Substitutions in a minibinder against a Fimbriiglobus ruber protein

The target was the type I restriction enzyme R protein N-terminal domain-containing protein from Fimbriiglobus ruber: MAFTNFTRVDDVVKKYRLTFVQAPLLPPDVTAPLFGDYFRDELTFSLRKLPVGRSEIGSGEILLFPILREVWKHYAEELALFTHEGLTFDDDLTGTPDYFVCKISEFGQTIPDVPYLLVCETKLDDFEKGWGQCAAAMLAAQRLNQTPEVPVHGIVTNGSAWQFGVLLGHELTVDPIATALSNLDTLSQRLHAVFRAVRARAIAHIRAPAR

The starting binder was a 74-residue minibinder: SRRARLEVRGYYLVANYAVAKVERKDYDDLDDEIRDEFREALEKYLGIELSEDEIDEFYDAVVDYLRELVKRRR

A model of the two together, with the target as the first chain:
């Protein structure tokens, strides 16, 4: 798959002439719903009883998807979440991201619709490779949107550590400081900050200031 | 660039600030006091001082998104 040909973020940046920036992204102290006791108990059960960290697909099923879905359900009337669906712009920018989020279509969860706003990739430990693949998918999404001034958000995680990025215009920003699963309340706050930004683009034509 | 970094980071706060205002039902009076509150939050978050034009554009984005959120409530 062509996204998987990008094994480093540098490969995407050089090929597509992006500017790569490492910087903080998300606001601190976001007031957001926290995970409830039932979800925490279920997550704890999975961490004790299931073989987490043995495969990318397994970690996605056990950790990434349950967490992503628990946050996403607060936005399900505006946003569609797809798992392991194809995303294709051209022969080089094509593949199957683990997850992506777009504006909900008139068919609900059946068919993706522009804008594509968030791409998530699961990796075991190779975050450099993860950002290479995620950035390529984010760029594909941006090109499908045909509006480079609409940001495309990115998440790369192994379930235990979560990193966040944004592609806007030609600038790819990645926050190098990961959010740990052990800080579950902070992770919830940061995921909600991302989903709120994604929802804002889906339902309002908000332009960031200072073109 | 400064512009790109401001846009990327500032937009997260725009979205989250508007949601907080709607959830607290604290949006009946979108006046200069509320704008100054947002300026303070945004400058603290970004760690820099912003021009009046930059604040105006960010705050206009807050107001626009807040209006959309209010329209969608029942």
């Amino acid at each position: 798959m062509a996204f998987t040909n990008f094994t480093r973020v540098d490969d995407v940046v050089k090929k597509y002439r992006l500017t790569f920036v490492q910087a903080p992204l998300l606001p601190p102290d976001v007031t957001a719903p926290l995970f409830g006791d039932y979800f925490r108990d279920e997550l704890t059960f999975s961490l004790r009883k299931l073989p987490v960290g043995r495969s990318e697909i397994g970690s996605g099923e056990i950790l990434l998807f349950p967490i992503l879905r628990e946050v996403w359900k607060h936005y399900a009337e505006e946003l569609a979440l797809f798992t392991h669906e194809g995303l294709t712009f051209d022969d080089d920018l094509t593949g199957t991201p683990d997850y992506f989020v777009c504006k909900i279509s008139e068919f609900g969860q059946t068919i993706p619709d522009v804008p594509y706003l968030l791409v998530c990739e699961t990796k075991l430990d190779d975050f450099e490779k993860g950002w290479g693949q995620c950035a390529a998918a984010m760029l594909a999404a941006q090109r499908l949107n045909q509006t480079p001034e609409v940001p495309v958000h990115g998440i790369v995680t192994n379930g235990s550590a979560w990193q966040f990025g944004v592609l806007l215009g030609h600038e790819l920003t990645v926050d190098p400081i990961a959010t740990a699963l052990s800080n579950l309340d902070t992770l919830s706050q940061r995921l909600h900050a991302v989903f709120r930004a994604v929802r804002a683009r889906a339902i309002a034509h908000i332009r960031a200031p200072a073109r | 660039s400064r512009r790109a970094r401001l846009e990327v980071r500032g937009y997260y706060l725009v979205a989250n600030y508007a949601v907080a205002k709607v959830e607290r039902k604290d949006y009946d009076d979108l006046d200069d006091e509320i704008r100054d509150e947002f300026r303070e939050a945004l400058e603290k978050y970004l760690g820099i001082e912003l021009s009046e034009d930059e604040i105006d554009e960010f705050y206009d984005a807050v107001v626009d998104y807040l209006r959309e959120l209010v329209k969608r409530r029942r």

The target site combined a largely hydrophobic patch (Leu25 to Pro27, His153, Val166, Leu168) with a helix bearing alanines, Ile203 and several arginines. The binder laid its first helix across this surface, supported by its second and third. All structures and outcomes here were computed, and none was measured.

The first mutant put arginine in place of the binder's Glu7 and phenylalanine in place of Tyr12, and its predicted affinity was far lower. In the first helix, Glu7 had rested against target Leu168 and Ala208, while Tyr12 filled a hydrophobic pocket and hydrogen-bonded to target His153. The mutant could not be placed reliably, and neither substitution could be blamed alone.

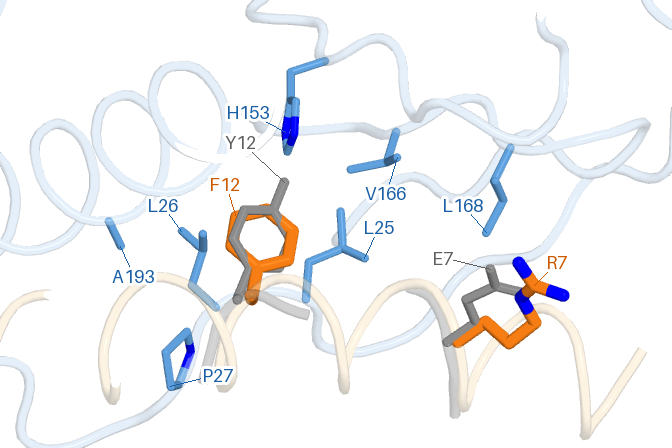
Phenylalanine in place of Tyr12 and arginine in place of Glu7, with old side chains gray, new ones orange and target residues, including Leu25, His153 and Leu168, blue. In every panel, a dashed line is a polar contact in that particular model; the text follows the consensus of the predictions, so the two can differ.

With glutamate in place of Arg9 and tyrosine in place of Leu13, the binder was predicted to bind much more weakly. Arg9 had leaned on target Leu25, whereas Leu13, also in the first helix, had no lasting contact. No dependable complex emerged to explain the loss.

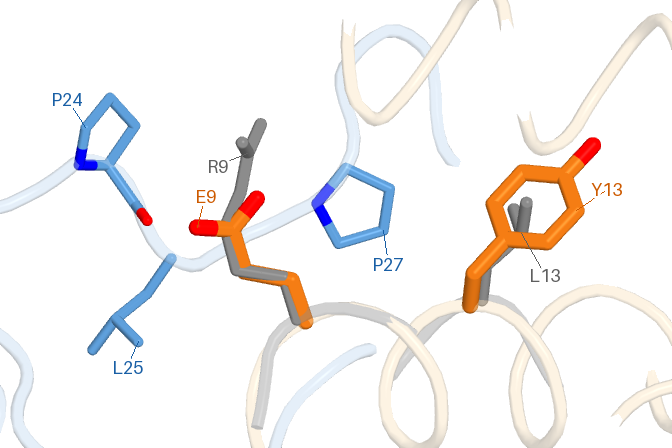
Glutamate in place of Arg9 and tyrosine in place of Leu13, overlaid on the parent's pose near target Pro24, Leu25 and Pro27.

Arginine in place of Ala4, aspartate in place of Tyr11 and serine in place of Val19 were strongly disfavored by the calculation. Ala4 had touched target Glu171, Val19 had touched target Arg196, and Tyr11 had lain along the target helix, hydrogen-bonding to Arg201. What replaced these contacts was uncertain.

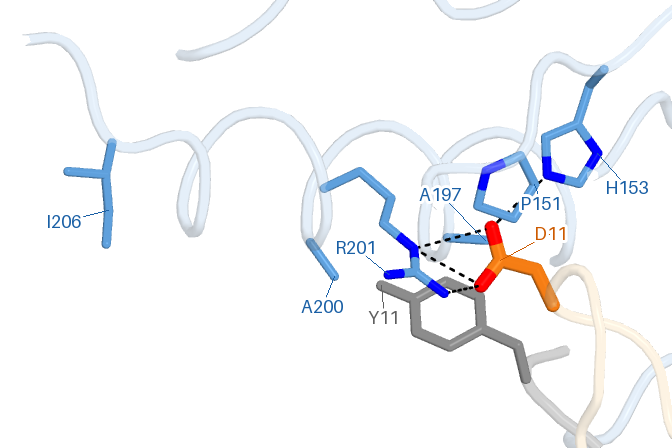
Aspartate in place of Tyr11, with target Ala197, Ala200, Arg201 and Ile206.

Glutamate in place of Ala4, aspartate in place of Glu7 and glycine in place of Ala61 were expected to reduce affinity. Glu4 sat close to the like charge of target Glu171, and the shorter Asp7 no longer reached target Leu168. Either could have contributed, as could a flexible glycine within the third helix.

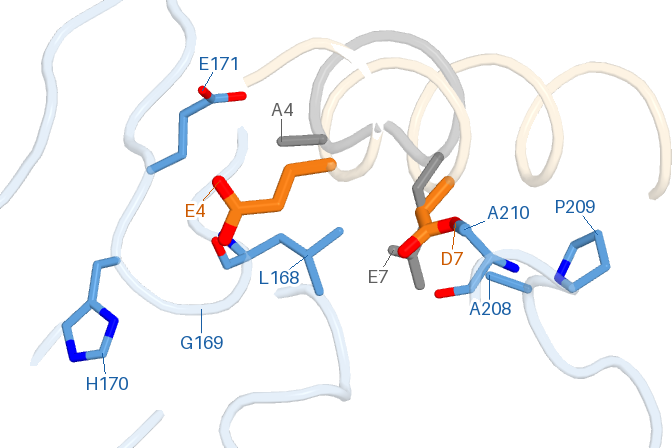
Aspartate in place of Glu7 and glutamate in place of Ala4, with target Leu168, Glu171 and Ala208.

Phenylalanine in place of Tyr12, paired with serine in place of Val19, was predicted to strengthen binding, and this mutant became the parent sequence. Phe12 kept the pocket contacts with target Leu25, Leu26, Pro27, His153, Val166, Ala193, Val194 and Ala197, so the tyrosine's hydrogen bond appeared dispensable. Ser19 stayed against target Arg196 and added a hydrogen bond to Arg199, while binder Asn16 gained one to the backbone of target Ala193.

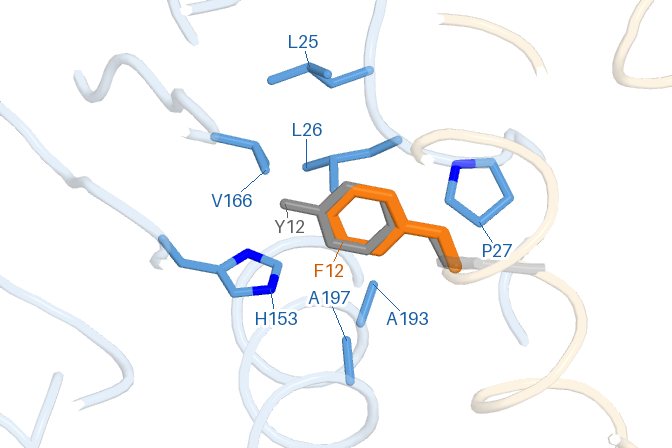
Phenylalanine in place of Tyr12, among target Leu25, Leu26, His153, Val166 and Ala193.

Predicted affinity was lower with serine in place of Ala4, lysine in place of Glu7 and glutamate in place of Arg72. Lys7 gave up the contact with target Leu168, and Glu72 in the third helix only grazed target Ile203, where the arginine had rested. Thinner packing may have been responsible, although binder Leu69 picked up contact with Ile203.

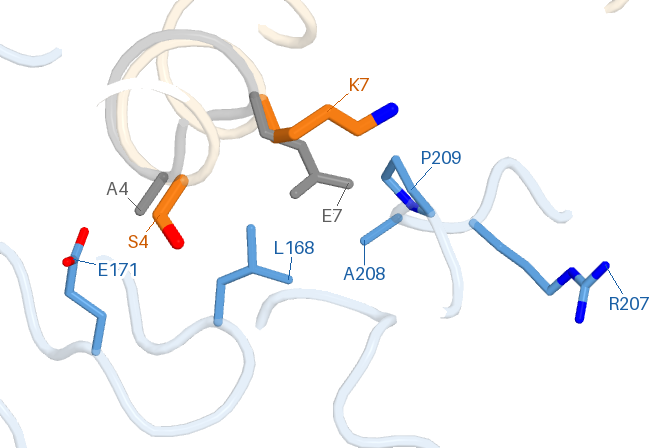
Lysine in place of Glu7 and serine in place of Ala4, with target Leu168, Glu171 and Ala208.

A mutant with arginine in place of Glu7, aspartate in place of Tyr11 and glutamate in place of Ala20 was predicted to bind more tightly and was carried forward. Where Ala20 had made no lasting contact, Glu20 formed a salt bridge with target Arg196 and a hydrogen bond to the Thr31 backbone. Arg7 bonded to the backbone of target Glu149, despite lying near Arg201, and binder Glu68 gained a salt bridge with target Arg207. Asp11 lost the tyrosine's contacts, but the polar gains apparently outweighed that.

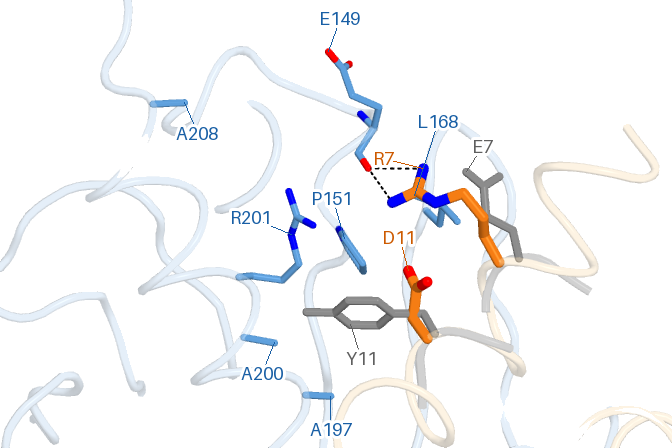
Aspartate in place of Tyr11 and arginine in place of Glu7, with target Glu149, Leu168 and Arg201.

Glutamine in place of Asn16 and aspartate in place of Glu20 were predicted to weaken binding. The longer Gln16 still hydrogen-bonded to target Arg196 but switched its backbone partner from Ala193 to Thr31. The shorter Asp20 lost both its salt bridge and its hydrogen bond. Both substitutions preserved the functional group, which suggested that reach mattered here.

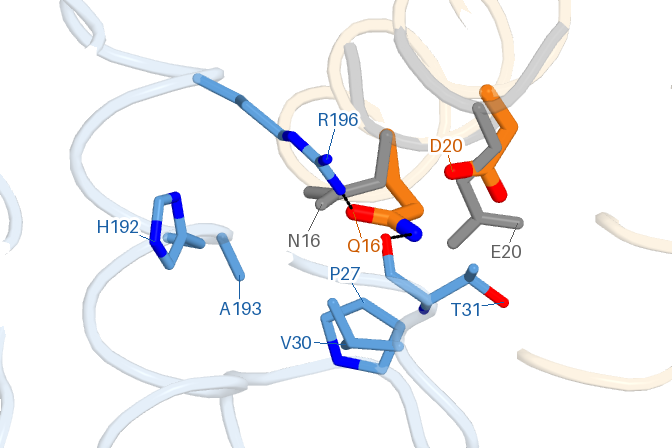
Glutamine in place of Asn16 and aspartate in place of Glu20, with target Thr31, Ala193 and Arg196.

Isoleucine in place of Val8, lysine in place of Arg9 and methionine in place of Leu46 were favored by the calculation and entered the parent sequence. Ile8 touched target Val166 as well as Leu168, where the parent's valine had reached only Leu168. Lys9 skimmed the target as arginine had, and position 46 in the second helix stayed off the interface. Fuller hydrophobic packing was a plausible cause, though it was not tested alone.

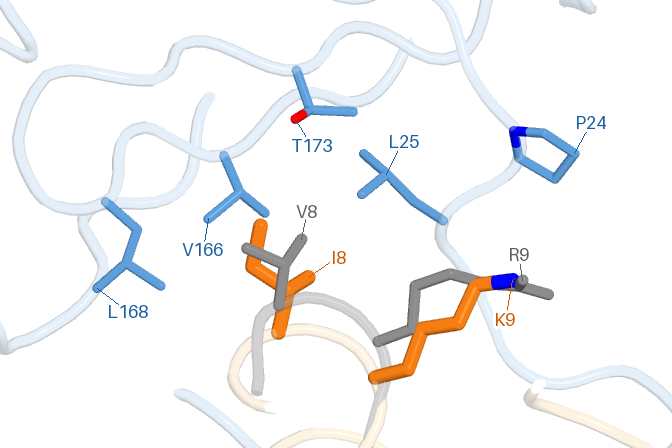
Isoleucine in place of Val8 and lysine in place of Arg9, with target Leu25, Val166 and Leu168.

With aspartate in place of Ala15, phenylalanine in place of Asn16 and glutamine in place of the binder's Arg24, predicted affinity was much lower. No trustworthy pose was found. Ala15 had fitted against target Arg196 and Ala197, Asn16 had hydrogen-bonded to that same helix, and Arg24 had only brushed target Thr31. Such a close fit may have left little room for a carboxylate or a ring.

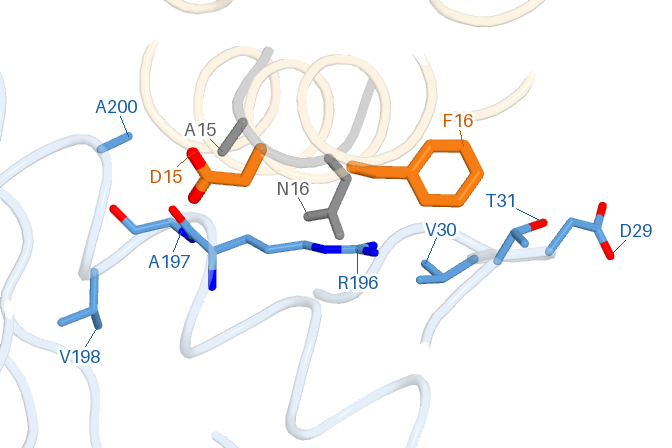
Phenylalanine in place of Asn16 and aspartate in place of Ala15, overlaid on the parent's pose near target Val30, Arg196 and Ala197.

Arginine in place of Ala4, tyrosine in place of Glu68 and isoleucine in place of Leu69 were expected to reduce affinity sharply. Arg4 settled against target Leu168 and Glu171, and Ile69 remained marginal. Tyr68 still touched target Ile203 and Arg207 but could not keep the salt bridge. Binder Glu20 also lost its bridge to target Arg196, and binder Asn16 its backbone hydrogen bond, so the cost probably lay in polar contacts.

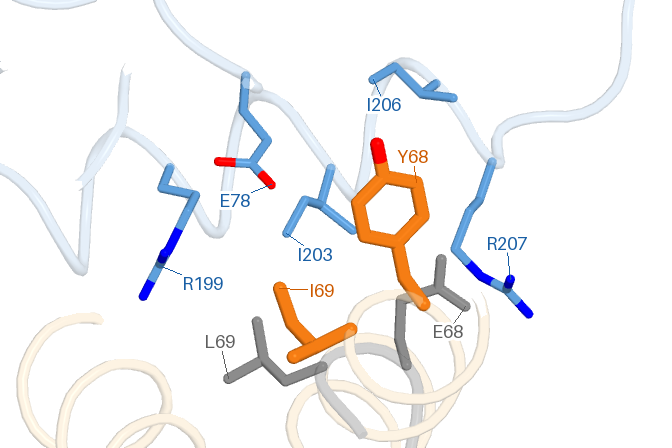
Tyrosine in place of Glu68 and isoleucine in place of Leu69, with target Arg199, Ile203 and Arg207.

Another mutant combined arginine in place of Ala4 with lysine in place of Arg35 and was predicted to bind far more weakly. It had no reliable placement. Ala4 had only grazed target Leu168 and Glu171, and Arg35 in the second helix had no lasting target contact, so the contacts did not explain the result.

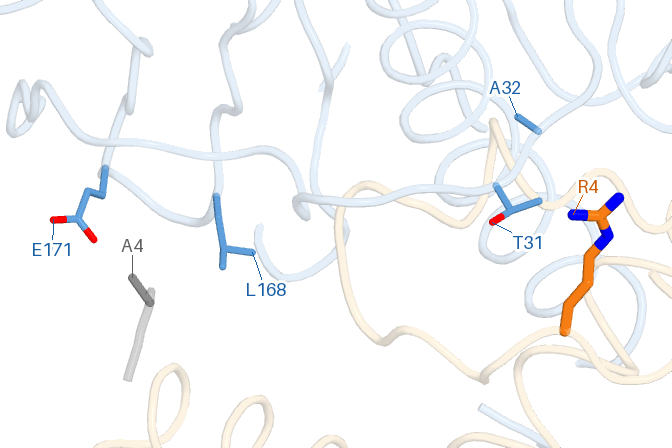
Arginine in place of Ala4, overlaid on the parent's pose, with target Leu168 and Glu171.

Isoleucine in place of Lys9 and methionine in place of Glu20 were disfavored by the calculation. Ile9 made firmer contact with target Leu25, and Met20 still lay against target Thr31. However, methionine supplied neither the backbone hydrogen bond nor the salt bridge to target Arg196, and the added packing apparently did not compensate.

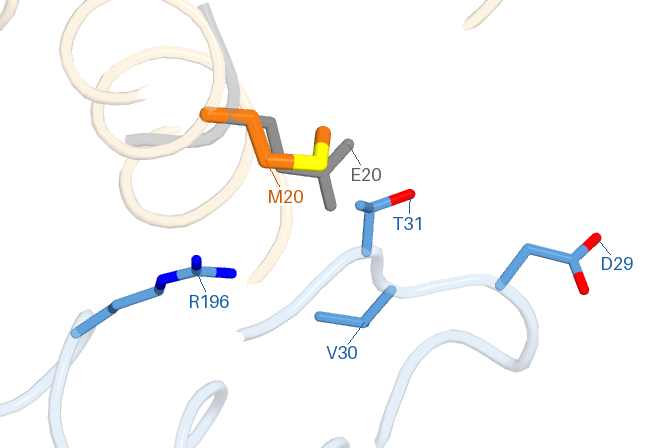
Methionine in place of Glu20, with target Val30, Thr31 and Arg196.

Leucine in place of Ala4, proline in place of Glu20 and tyrosine in place of Glu23 were predicted to weaken binding greatly. Both glutamates had formed salt bridges with target Arg196, and proline could also have distorted the first helix. With no credible complex to inspect, these explanations remained inferences.

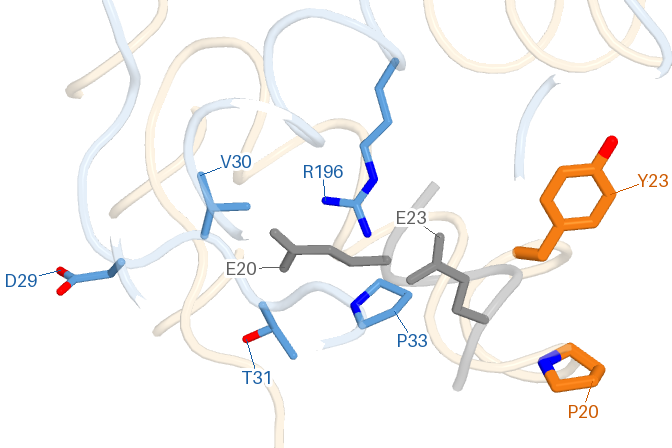
Proline in place of Glu20 and tyrosine in place of Glu23, overlaid on the parent's pose near target Thr31, Pro33 and Arg196.

In the third helix, proline in place of Asp64 and arginine in place of Glu68 gave lower predicted affinity. Both acids had paired with target Arg207, whereas Pro64 made no lasting contact and Arg68 touched only target Ile203. Lost charge pairing was a likely cause, though it could not be separated from proline's effect on the helix.

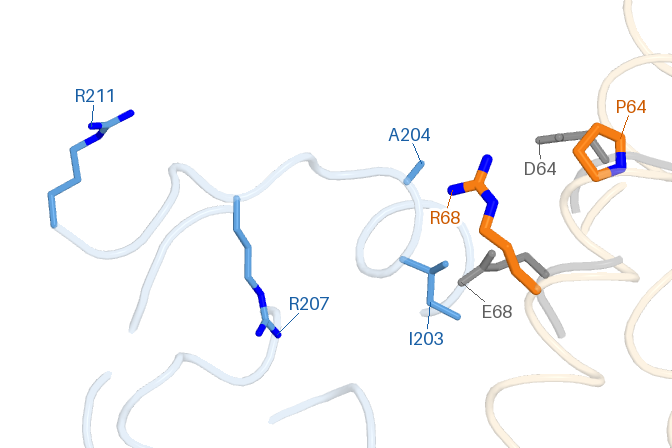
Arginine in place of Glu68 and proline in place of Asp64, with target Ile203 and Arg207.

Tyrosine in place of Asp11, valine in place of Tyr45 and glutamine in place of Tyr65 were heavily disfavored by the calculation, which left the binding mode unresolved. In this parent, Asp11 had a salt bridge with target Arg201. Tyr45 had covered the target loop from Leu25 to Pro28 and hydrogen-bonded to its backbone, while Tyr65 had lain on target Ala200 and Ile203. Removing both rings probably stripped support from the first helix's flanks.

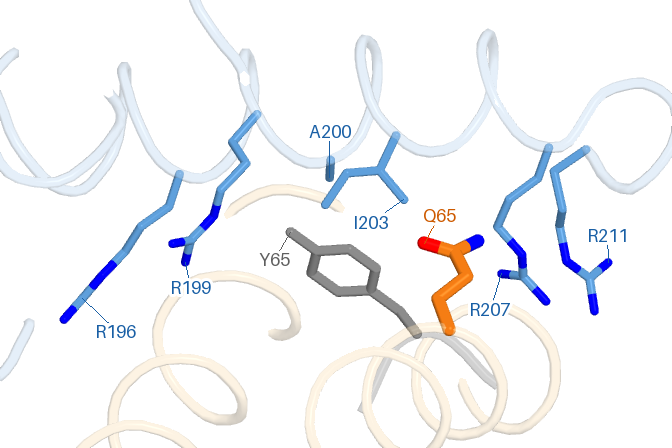
Glutamine in place of Tyr65, overlaid on the parent's pose near target Arg199, Ala200 and Ile203.

Arginine in place of Ala4 together with glutamate in place of Ile48 was expected to enhance affinity, and the mutant became the parent sequence. Where alanine had hardly reached, Arg4 lay against target Leu168 and Glu171 and hydrogen-bonded to His170 and the Leu168 backbone. Glu48, in a binder loop, made no lasting target contact. Every earlier mutant carrying Arg4 had fared badly, so any benefit seemed to depend on the accompanying substitutions.

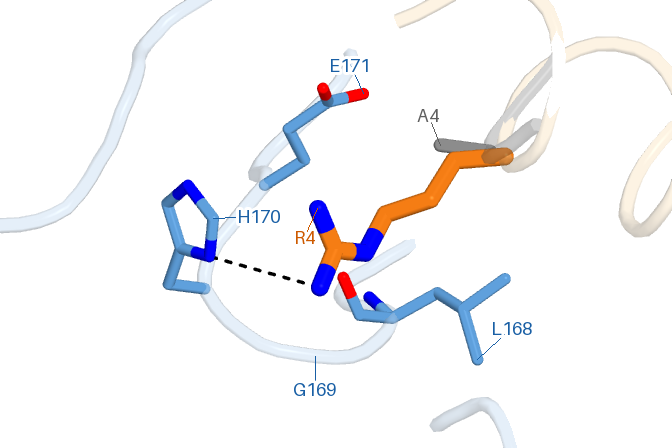
Arginine in place of Ala4, with target Leu168, Gly169, His170 and Glu171.

With alanine in place of Arg4 and aspartate in place of Asn16, the binder was predicted to bind much more weakly and could not be positioned with confidence. The reversion removed the side chain that had bonded to target Leu168 and His170. Aspartate might seem suited to nearby target Arg196, but it lacks the amide with which Asn16 could donate a hydrogen bond to the target's Ala193 backbone. Since earlier parents had tolerated Ala4, Asp16 was the likelier cause of the lost pose.

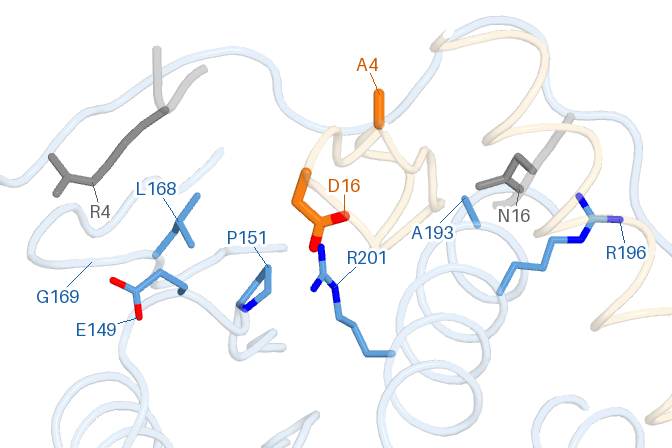
Aspartate in place of Asn16 and alanine in place of Arg4, overlaid on the parent's pose near target Leu168, Ala193 and Arg196.

The best design overall carried Arg4, Arg7, Ile8, Lys9, Asp11, Phe12, Ser19, Glu20, Met46 and Glu48, and its predicted affinity was far higher than the starting binder's: SRRRRLRIKGDFLVANYASEKVERKDYDDLDDEIRDEFREALEKYMGEELSEDEIDEFYDAVVDYLRELVKRRR

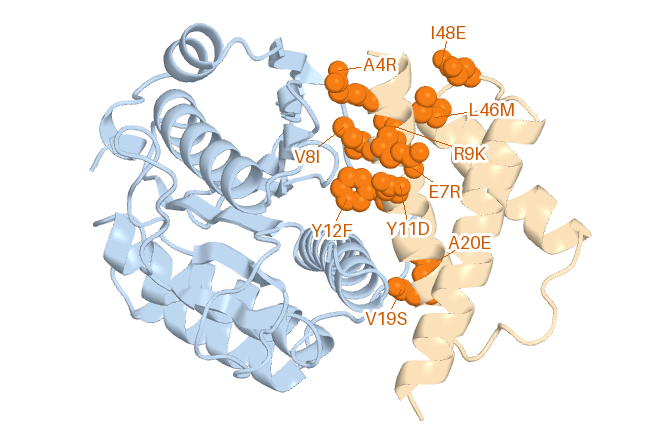
The final complex, with the target pale blue, the binder pale orange and side chains that differ from the start as orange spheres.

Against this target, the predictions favored a hydrophobic center on the binder's first helix: phenylalanine at 12 in the pocket, isoleucine at 8 against target Val166 and Leu168, and a small alanine at 15. Binder Tyr45 and Tyr65 flanked it, covering the target's Leu25 loop and Ile203 region.

Around that center, they favored acids facing the target's arginines, with binder Glu20 and Glu23 at Arg196, Asp11 at Arg201, and Asp64 and Glu68 at Arg207. Binder Asn16, Ser19 and, in the right context, Arg4 added hydrogen bonds. Mutants were disfavored when they altered Asn16, shortened or neutralized Glu20, removed the acids facing target Arg207 or the flanking tyrosines, set an acid beside target Glu171, or put proline or glycine into a helix. These preferences came from combined substitutions, and several residues of the best design had first appeared in disfavored mutants, so one poor combination was not enough to rule a side chain out.